The binder covers a surface made largely of loops, together with a short strand and a few helical residues, on a TonB C-terminal domain-containing protein from a Verrucomicrobiota bacterium. The sequence shown may be only one domain of that protein.

Target: MRAGRRHRTKRYLLVATLQCALFTGCQTLPPQATPGPGSTAVDAAGVQHSATDYPKGQVPWLQDLLHTLGPQYPDQERALHHEGAGRFRVKLDLRSGTVVSVSVLQSTGFKALDECAVVALARWRWKPGRWKAVDIPVRYRIGSPSAGGTPLPNS

Starting design, a 78-residue minibinder: MSPQERFDELVAEKDWDDLSPEEQEEVREIVREAIDAGALSRDALIQMLLEAAIFMPVGEDQELADRMNAELEELRRQ

All structures and effects on binding described here are computed, and none is measured. Each trial changes the binder and is compared with the running best, initially the starting design.

## Trial 1: position 46

The change p.Ile46Arg replaces a helix 3 residue with no steady target contact. For this variant, the predicted interface is far worse, and no reliable pose emerges. Contacts do not explain this, though isoleucine may support the binder's own fold.

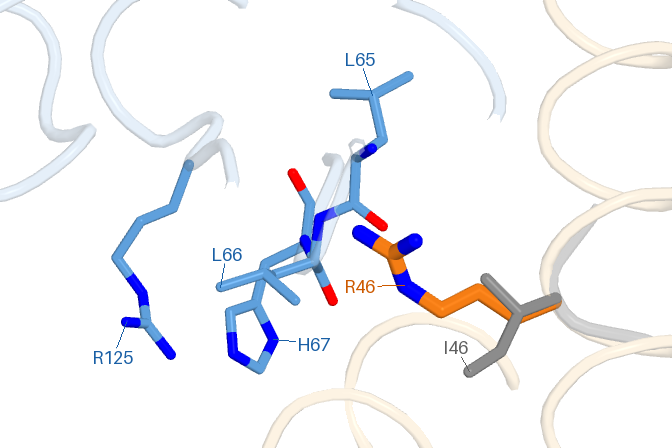
The p.Ile46Arg change overlaid near target Leu65, Leu66, His67 and Arg125, with the old side chain gray, the new one orange and target residues blue. The close-ups each come from a single predicted structure, whose polar contacts are dashed; some don't hold up in repeat predictions, and the text doesn't count them.

## Trial 2: position 54

In p.Ile54Leu, the original helix 3 residue packs against target Leu62. The binder ends up with better predicted binding, and the change is kept. Leucine touches the same partner, so the gain plausibly comes from fit: it stays hydrophobic but branches farther from the backbone, which also suits a helix.

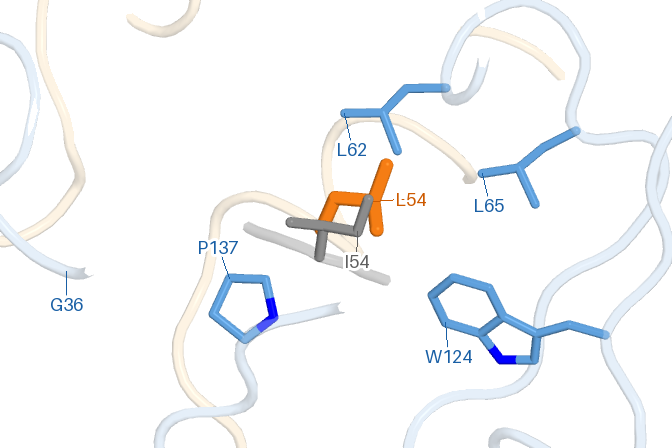
The p.Ile54Leu change with target Leu62, Leu65 and Trp124.

## Trial 3: positions 13, 53 and 69

This trial combines p.Glu13Gly, p.Ala53Met and p.Asn69Gln. Loop residue Glu13 and helix 3 residue Ala53 lack steady contacts, while Asn69 in helix 4 touches target Leu69 and hydrogen-bonds to the target's Gly70 backbone. The variant is predicted to bind far more strongly, and all three changes are carried forward.

The pose shifts. Gly13 grazes target Pro35, Met53 packs against target Thr68 and Trp124, and Gln69 bonds to the target's Thr68 backbone. Binder Asp15 gains a salt bridge to target Arg139, while binder Leu54 and Glu60 now pack against target Ile136 and Gly143, respectively. Binder Gly59 loses its backbone bond to Gly143, and binder Arg76 leaves target His67. Methionine may fill hydrophobic space beyond alanine's reach, but no change can be credited individually.

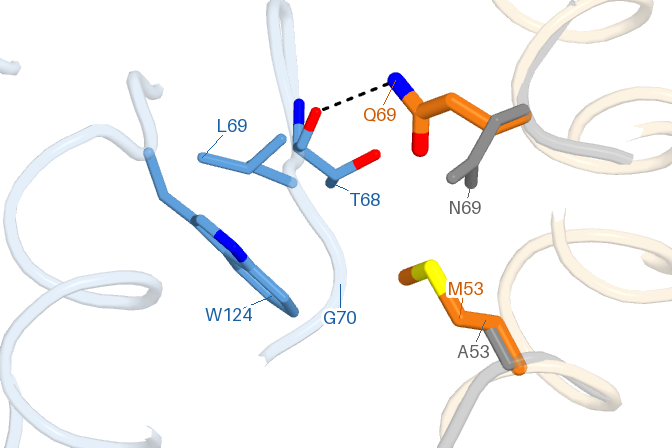
The p.Asn69Gln and p.Ala53Met changes overlaid near target Thr68, Leu69, Gly70 and Trp124.

## Trial 4: positions 15, 51 and 59

The changes are p.Asp15Glu, p.Glu51Thr and p.Gly59Ser. Asp15 touches target Pro37 and pairs with target Arg139, Glu51 in helix 3 bonds to the target's Gly57 backbone, and the loop backbone at Gly59 bonds to target Arg78. The modelled interface is far worse, with no dependable pose. Altered reach of the acids or a less flexible loop could be responsible.

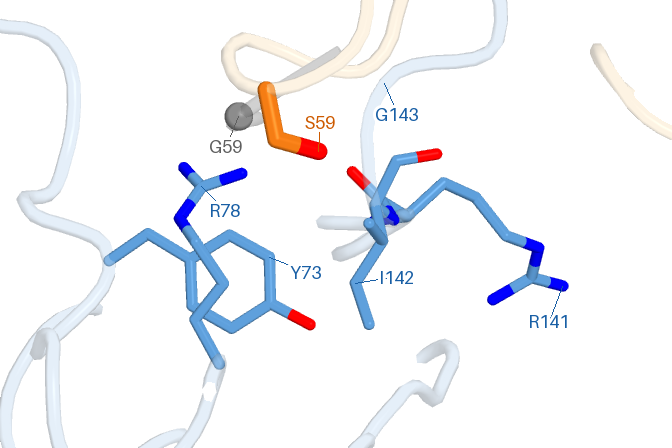
The p.Gly59Ser change overlaid near target Tyr73, Arg78 and Gly143.

## Trial 5: positions 60 and 76

Here p.Glu60Arg accompanies p.Arg76His. Loop residue Glu60 makes a backbone-to-backbone bond with target Arg141 and touches target Gly143. Arg76 in helix 4 bonds to the target's Leu65 backbone and rests on its Leu66. The binder ends up far worse in predicted binding, and its placement is uncertain. The new arginine may repel Arg141, and histidine may be too short.

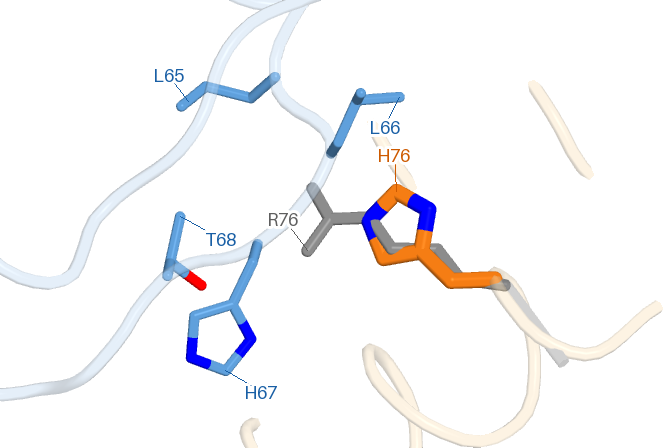
The p.Arg76His change overlaid near target Leu65, Leu66, His67 and Thr68.

## Trial 6: position 76

The change p.Arg76Ile alone replaces the residue that contacts target Leu65 and Leu66. The variant is expected to bind far less strongly and has no convincing pose. Isoleucine cannot donate a side-chain hydrogen bond and, like histidine, lacks arginine's reach, suggesting that a long donor matters here.

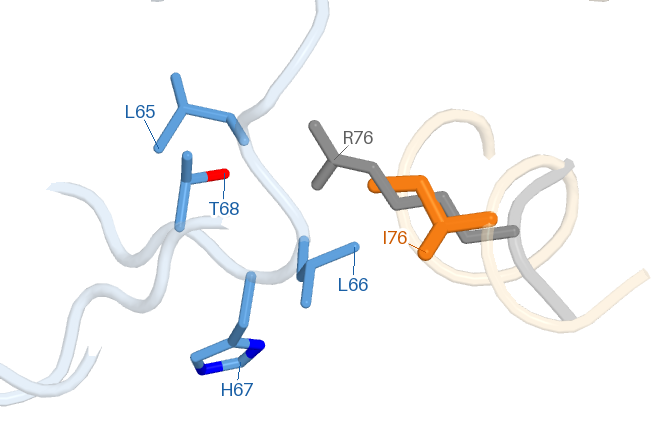
The p.Arg76Ile change overlaid near target Leu65, Leu66 and His67.

## Trial 7: position 58

In p.Val58Thr, the original loop residue packs against target Pro71 and Tyr140 and forms backbone bonds with target Arg139 and Arg141. For this variant, the computed interface is far worse, and the pose is unresolved. Threonine keeps valine's shape but exchanges a methyl for a hydroxyl, which is probably costly to bury between these rings.

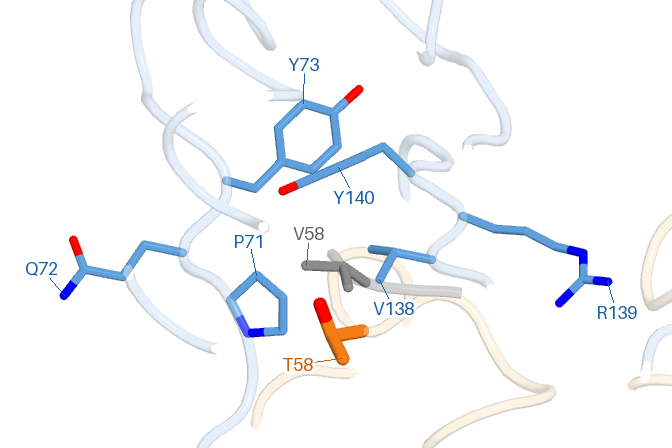
The p.Val58Thr change overlaid near target Pro71, Arg139 and Tyr140.

## Trial 8: positions 12 and 72

This trial pairs p.Ala12Gln with p.Leu72Asp. Loop residue Ala12 has no steady contact, and Leu72 in helix 4 only brushes target Thr68. Predicted binding ends up far worse, without a trustworthy pose. Such sparse contacts explain little, although aspartate could disrupt the binder's helix packing.

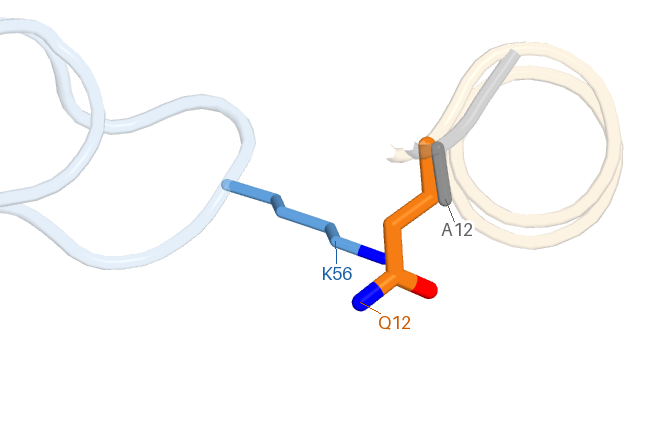
The p.Ala12Gln change overlaid near target Lys56.

## Trial 9: position 60

The change p.Glu60Phe replaces the acid beside target Arg141 and Gly143. The variant is modelled as binding far less strongly and cannot be placed reliably. Phenylalanine could in principle keep the backbone bond, so the lost negative charge near Arg141 is a plausible cause.

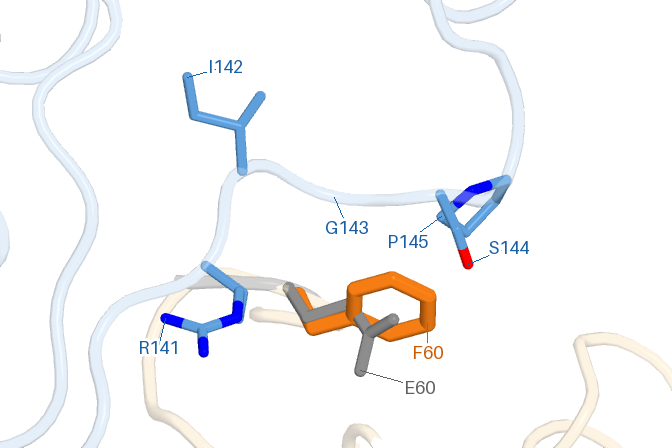
The p.Glu60Phe change overlaid near target Arg141, Ile142 and Gly143.

## Trial 10: positions 28, 50 and 59

The changes are p.Arg28Ala, p.Leu50Tyr and p.Gly59Glu. Arg28 in helix 2 has no steady contact, Leu50 in helix 3 packs against target Leu65, and Gly59 bonds to target Arg78. The predicted interface is far worse, with no settled pose. Tyrosine may crowd Leu65, or any side chain at binder position 59 may strain the loop.

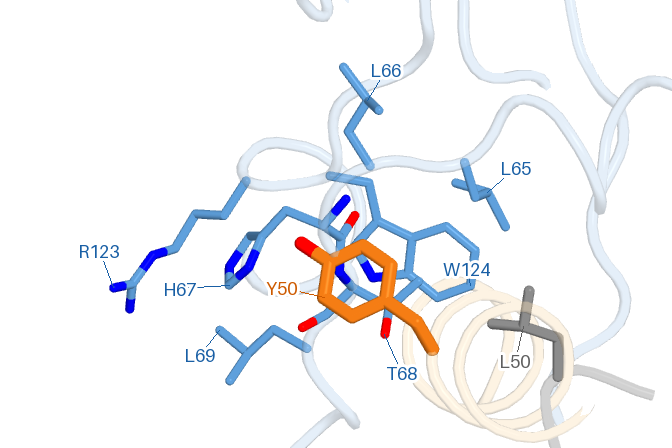
The p.Leu50Tyr change overlaid near target Leu65, Thr68 and Trp124.

## Trial 11: positions 50, 51 and 60

Together, p.Leu50Val, p.Glu51Phe and p.Glu60Gly replace residues contacting target Leu65, Gly57, and Arg141 with Gly143, respectively. The binder ends up far worse in computed binding, and no clear pose is found. Shorter hydrophobic reach and the loss of two acids could each contribute.

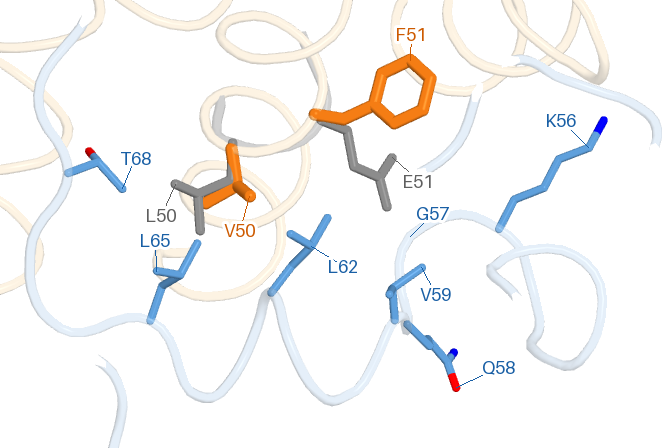
The p.Leu50Val and p.Glu51Phe changes overlaid near target Lys56, Gly57, Leu62 and Leu65.

## Trial 12: position 28

The change p.Arg28Leu alone replaces a helix 2 residue without a steady target partner. The variant is predicted to bind far less strongly and lacks a credible pose. Contacts offer no explanation, though both replacements tried here remove a charge that might stabilize the binder.

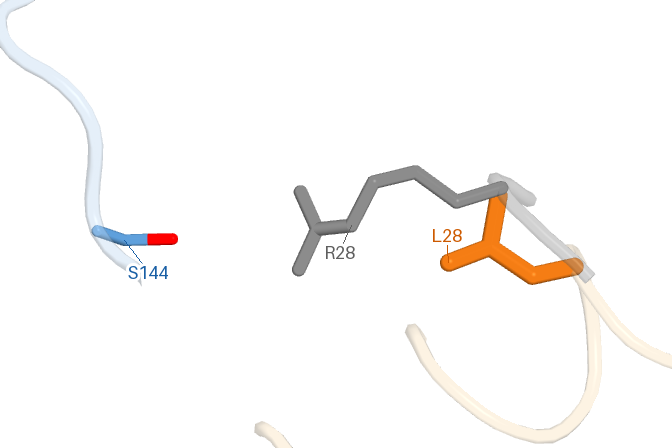
The p.Arg28Leu change overlaid near target Ser144.

## Trial 13: position 60

In p.Glu60Leu, the original residue again contacts target Arg141 and Gly143. For this variant, the modelled interface is far worse, and placement is unreliable. Leucine is close to glutamate in size, which points to charge or polarity more than bulk.

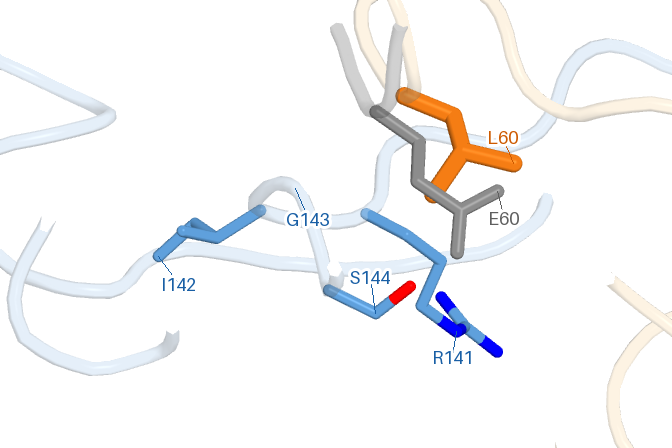
The p.Glu60Leu change overlaid near target Arg141 and Gly143.

## Trial 14: positions 17, 51 and 60

This trial combines p.Asp17Glu, p.Glu51Asp and p.Glu60Trp. Loop residue Asp17 forms a salt bridge with target Arg141, Glu51 bonds to target Gly57, and Glu60 contacts target Arg141 and Gly143. Expected binding ends up far worse, with no dependable pose. Losing Glu60 may suffice, so the two conservative changes cannot be judged separately.

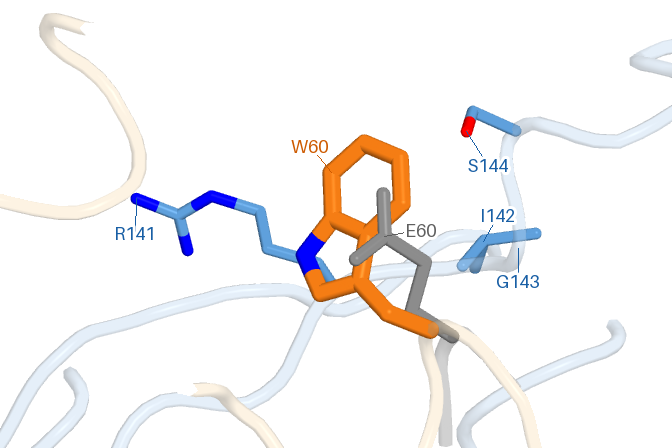
The p.Glu60Trp change overlaid near target Arg141, Gly143 and Ser144.

## Trial 15: positions 8 and 51

Here p.Asp8Glu accompanies p.Glu51Ser. Asp8 in helix 1 rests against target Lys56, and Glu51 bonds to the target's Gly57 backbone. The variant is computed to bind far less strongly. Glu8 still touches Lys56, but Ser51 has no steady contact, and binder Glu60 loses its packing against target Gly143. Serine is probably too short to keep the Gly57 bond, although its effect is not isolated.

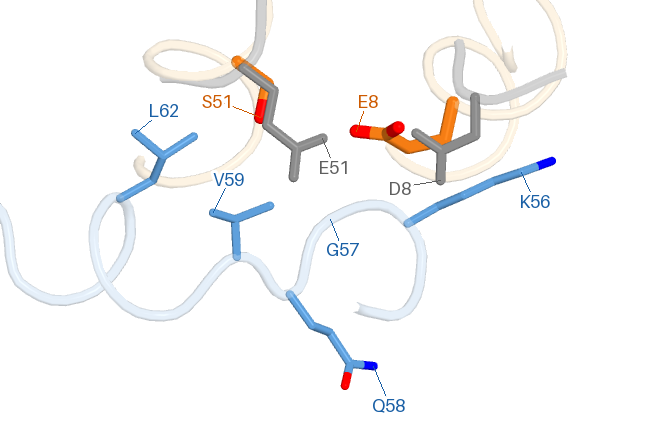
The p.Glu51Ser and p.Asp8Glu changes with target Lys56, Gly57 and Leu62.

## Trial 16: position 50

The change p.Leu50Phe replaces the residue lying against target Leu65. For this variant, the predicted interface is far worse, and no pose is convincing. Together with the tyrosine and valine variants, which carry other changes, this suggests that the site needs leucine's shape as well as its hydrophobicity.

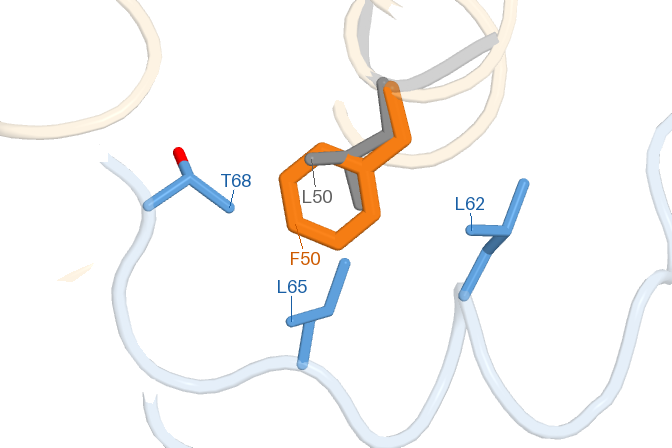
The p.Leu50Phe change overlaid near target Leu62, Leu65 and Thr68.

## Trial 17: position 47

In p.Gln47Asn, the original helix 3 residue packs against target Gly57 and Gln63. The binder is predicted to bind about as well as before, and the change is not kept. Asparagine still touches Gly57 and adds a bond to its backbone but loses Gln63, and these effects may cancel.

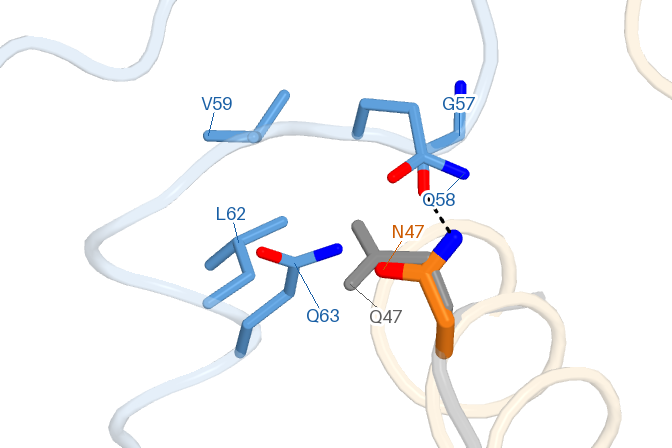
The p.Gln47Asn change with target Gly57, Leu62 and Gln63.

## Trial 18: positions 8 and 11

The changes p.Asp8Tyr and p.Val11Thr both lie in helix 1, where Asp8 touches target Lys56 and Val11 has no steady contact. The variant is predicted to bind more strongly and becomes the running best. Tyr8 packs against target Lys56 and Gly57, Thr11 grazes Lys56, and binder Arg76 regains target His67. The aromatic ring may cover this loop more broadly than aspartate, though neither change is isolated.

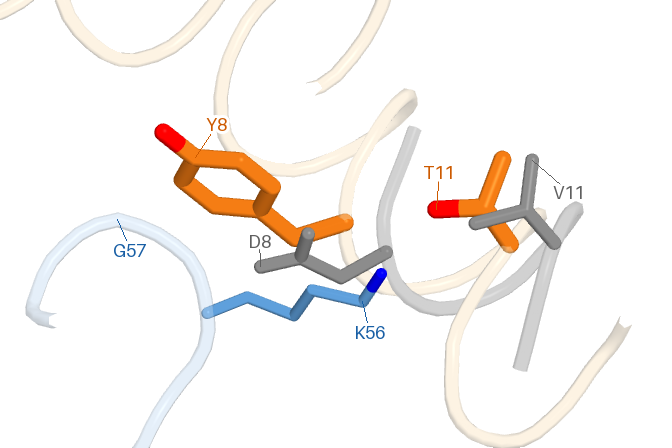
The p.Asp8Tyr and p.Val11Thr changes with target Lys56 and Gly57.

## What the target asks of a binder

The best design overall carries p.Asp8Tyr, p.Val11Thr, p.Glu13Gly, p.Ala53Met, p.Ile54Leu and p.Asn69Gln. Its predicted interface is confident and far better than that of the starting design.

Final design: MSPQERFYELTAGKDWDDLSPEEQEEVREIVREAIDAGALSRDALIQMLLEAMLFMPVGEDQELADRMQAELEELRRQ

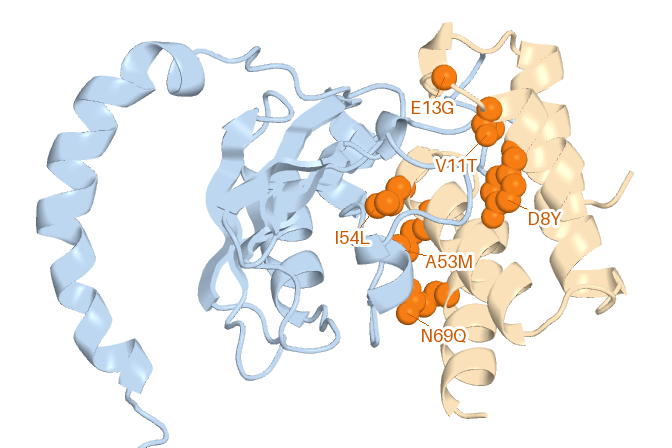
The final complex, with the target pale blue, the binder pale orange and side chains that differ from the start as orange spheres.

The predictions favor a closely fitted hydrophobic face on helix 3, with binder Leu50 on target Leu65, Met53 on target Thr68 and Trp124, and Leu54 on target Leu62 and Ile136. They also favor a loop that pairs its backbone with target Arg139 and Arg141, with nonpolar valine at binder position 58 and, less certainly, glycine at 59.

Around this core, the favored designs place binder Asp15, Asp17 and Glu60 near those two target arginines. Binder Glu51 bonds to target Gly57 and, in the final model, forms a salt bridge with target Lys56, beside the binder's aromatic Tyr8. Long hydrogen-bonding side chains, binder Gln69 and Arg76, meet the target loop around Thr68. Support for positions 8, 15, 17, 51, 53, 59 and 69 comes only from contacts and combined changes.

In the binder, the predictions argue against an aromatic ring at 50, a hydroxyl at 58, loss of the acid at 60 and a shorter side chain at 76. They also caution against assuming that residues without steady target contacts, such as Arg28 and Ile46, are free to change.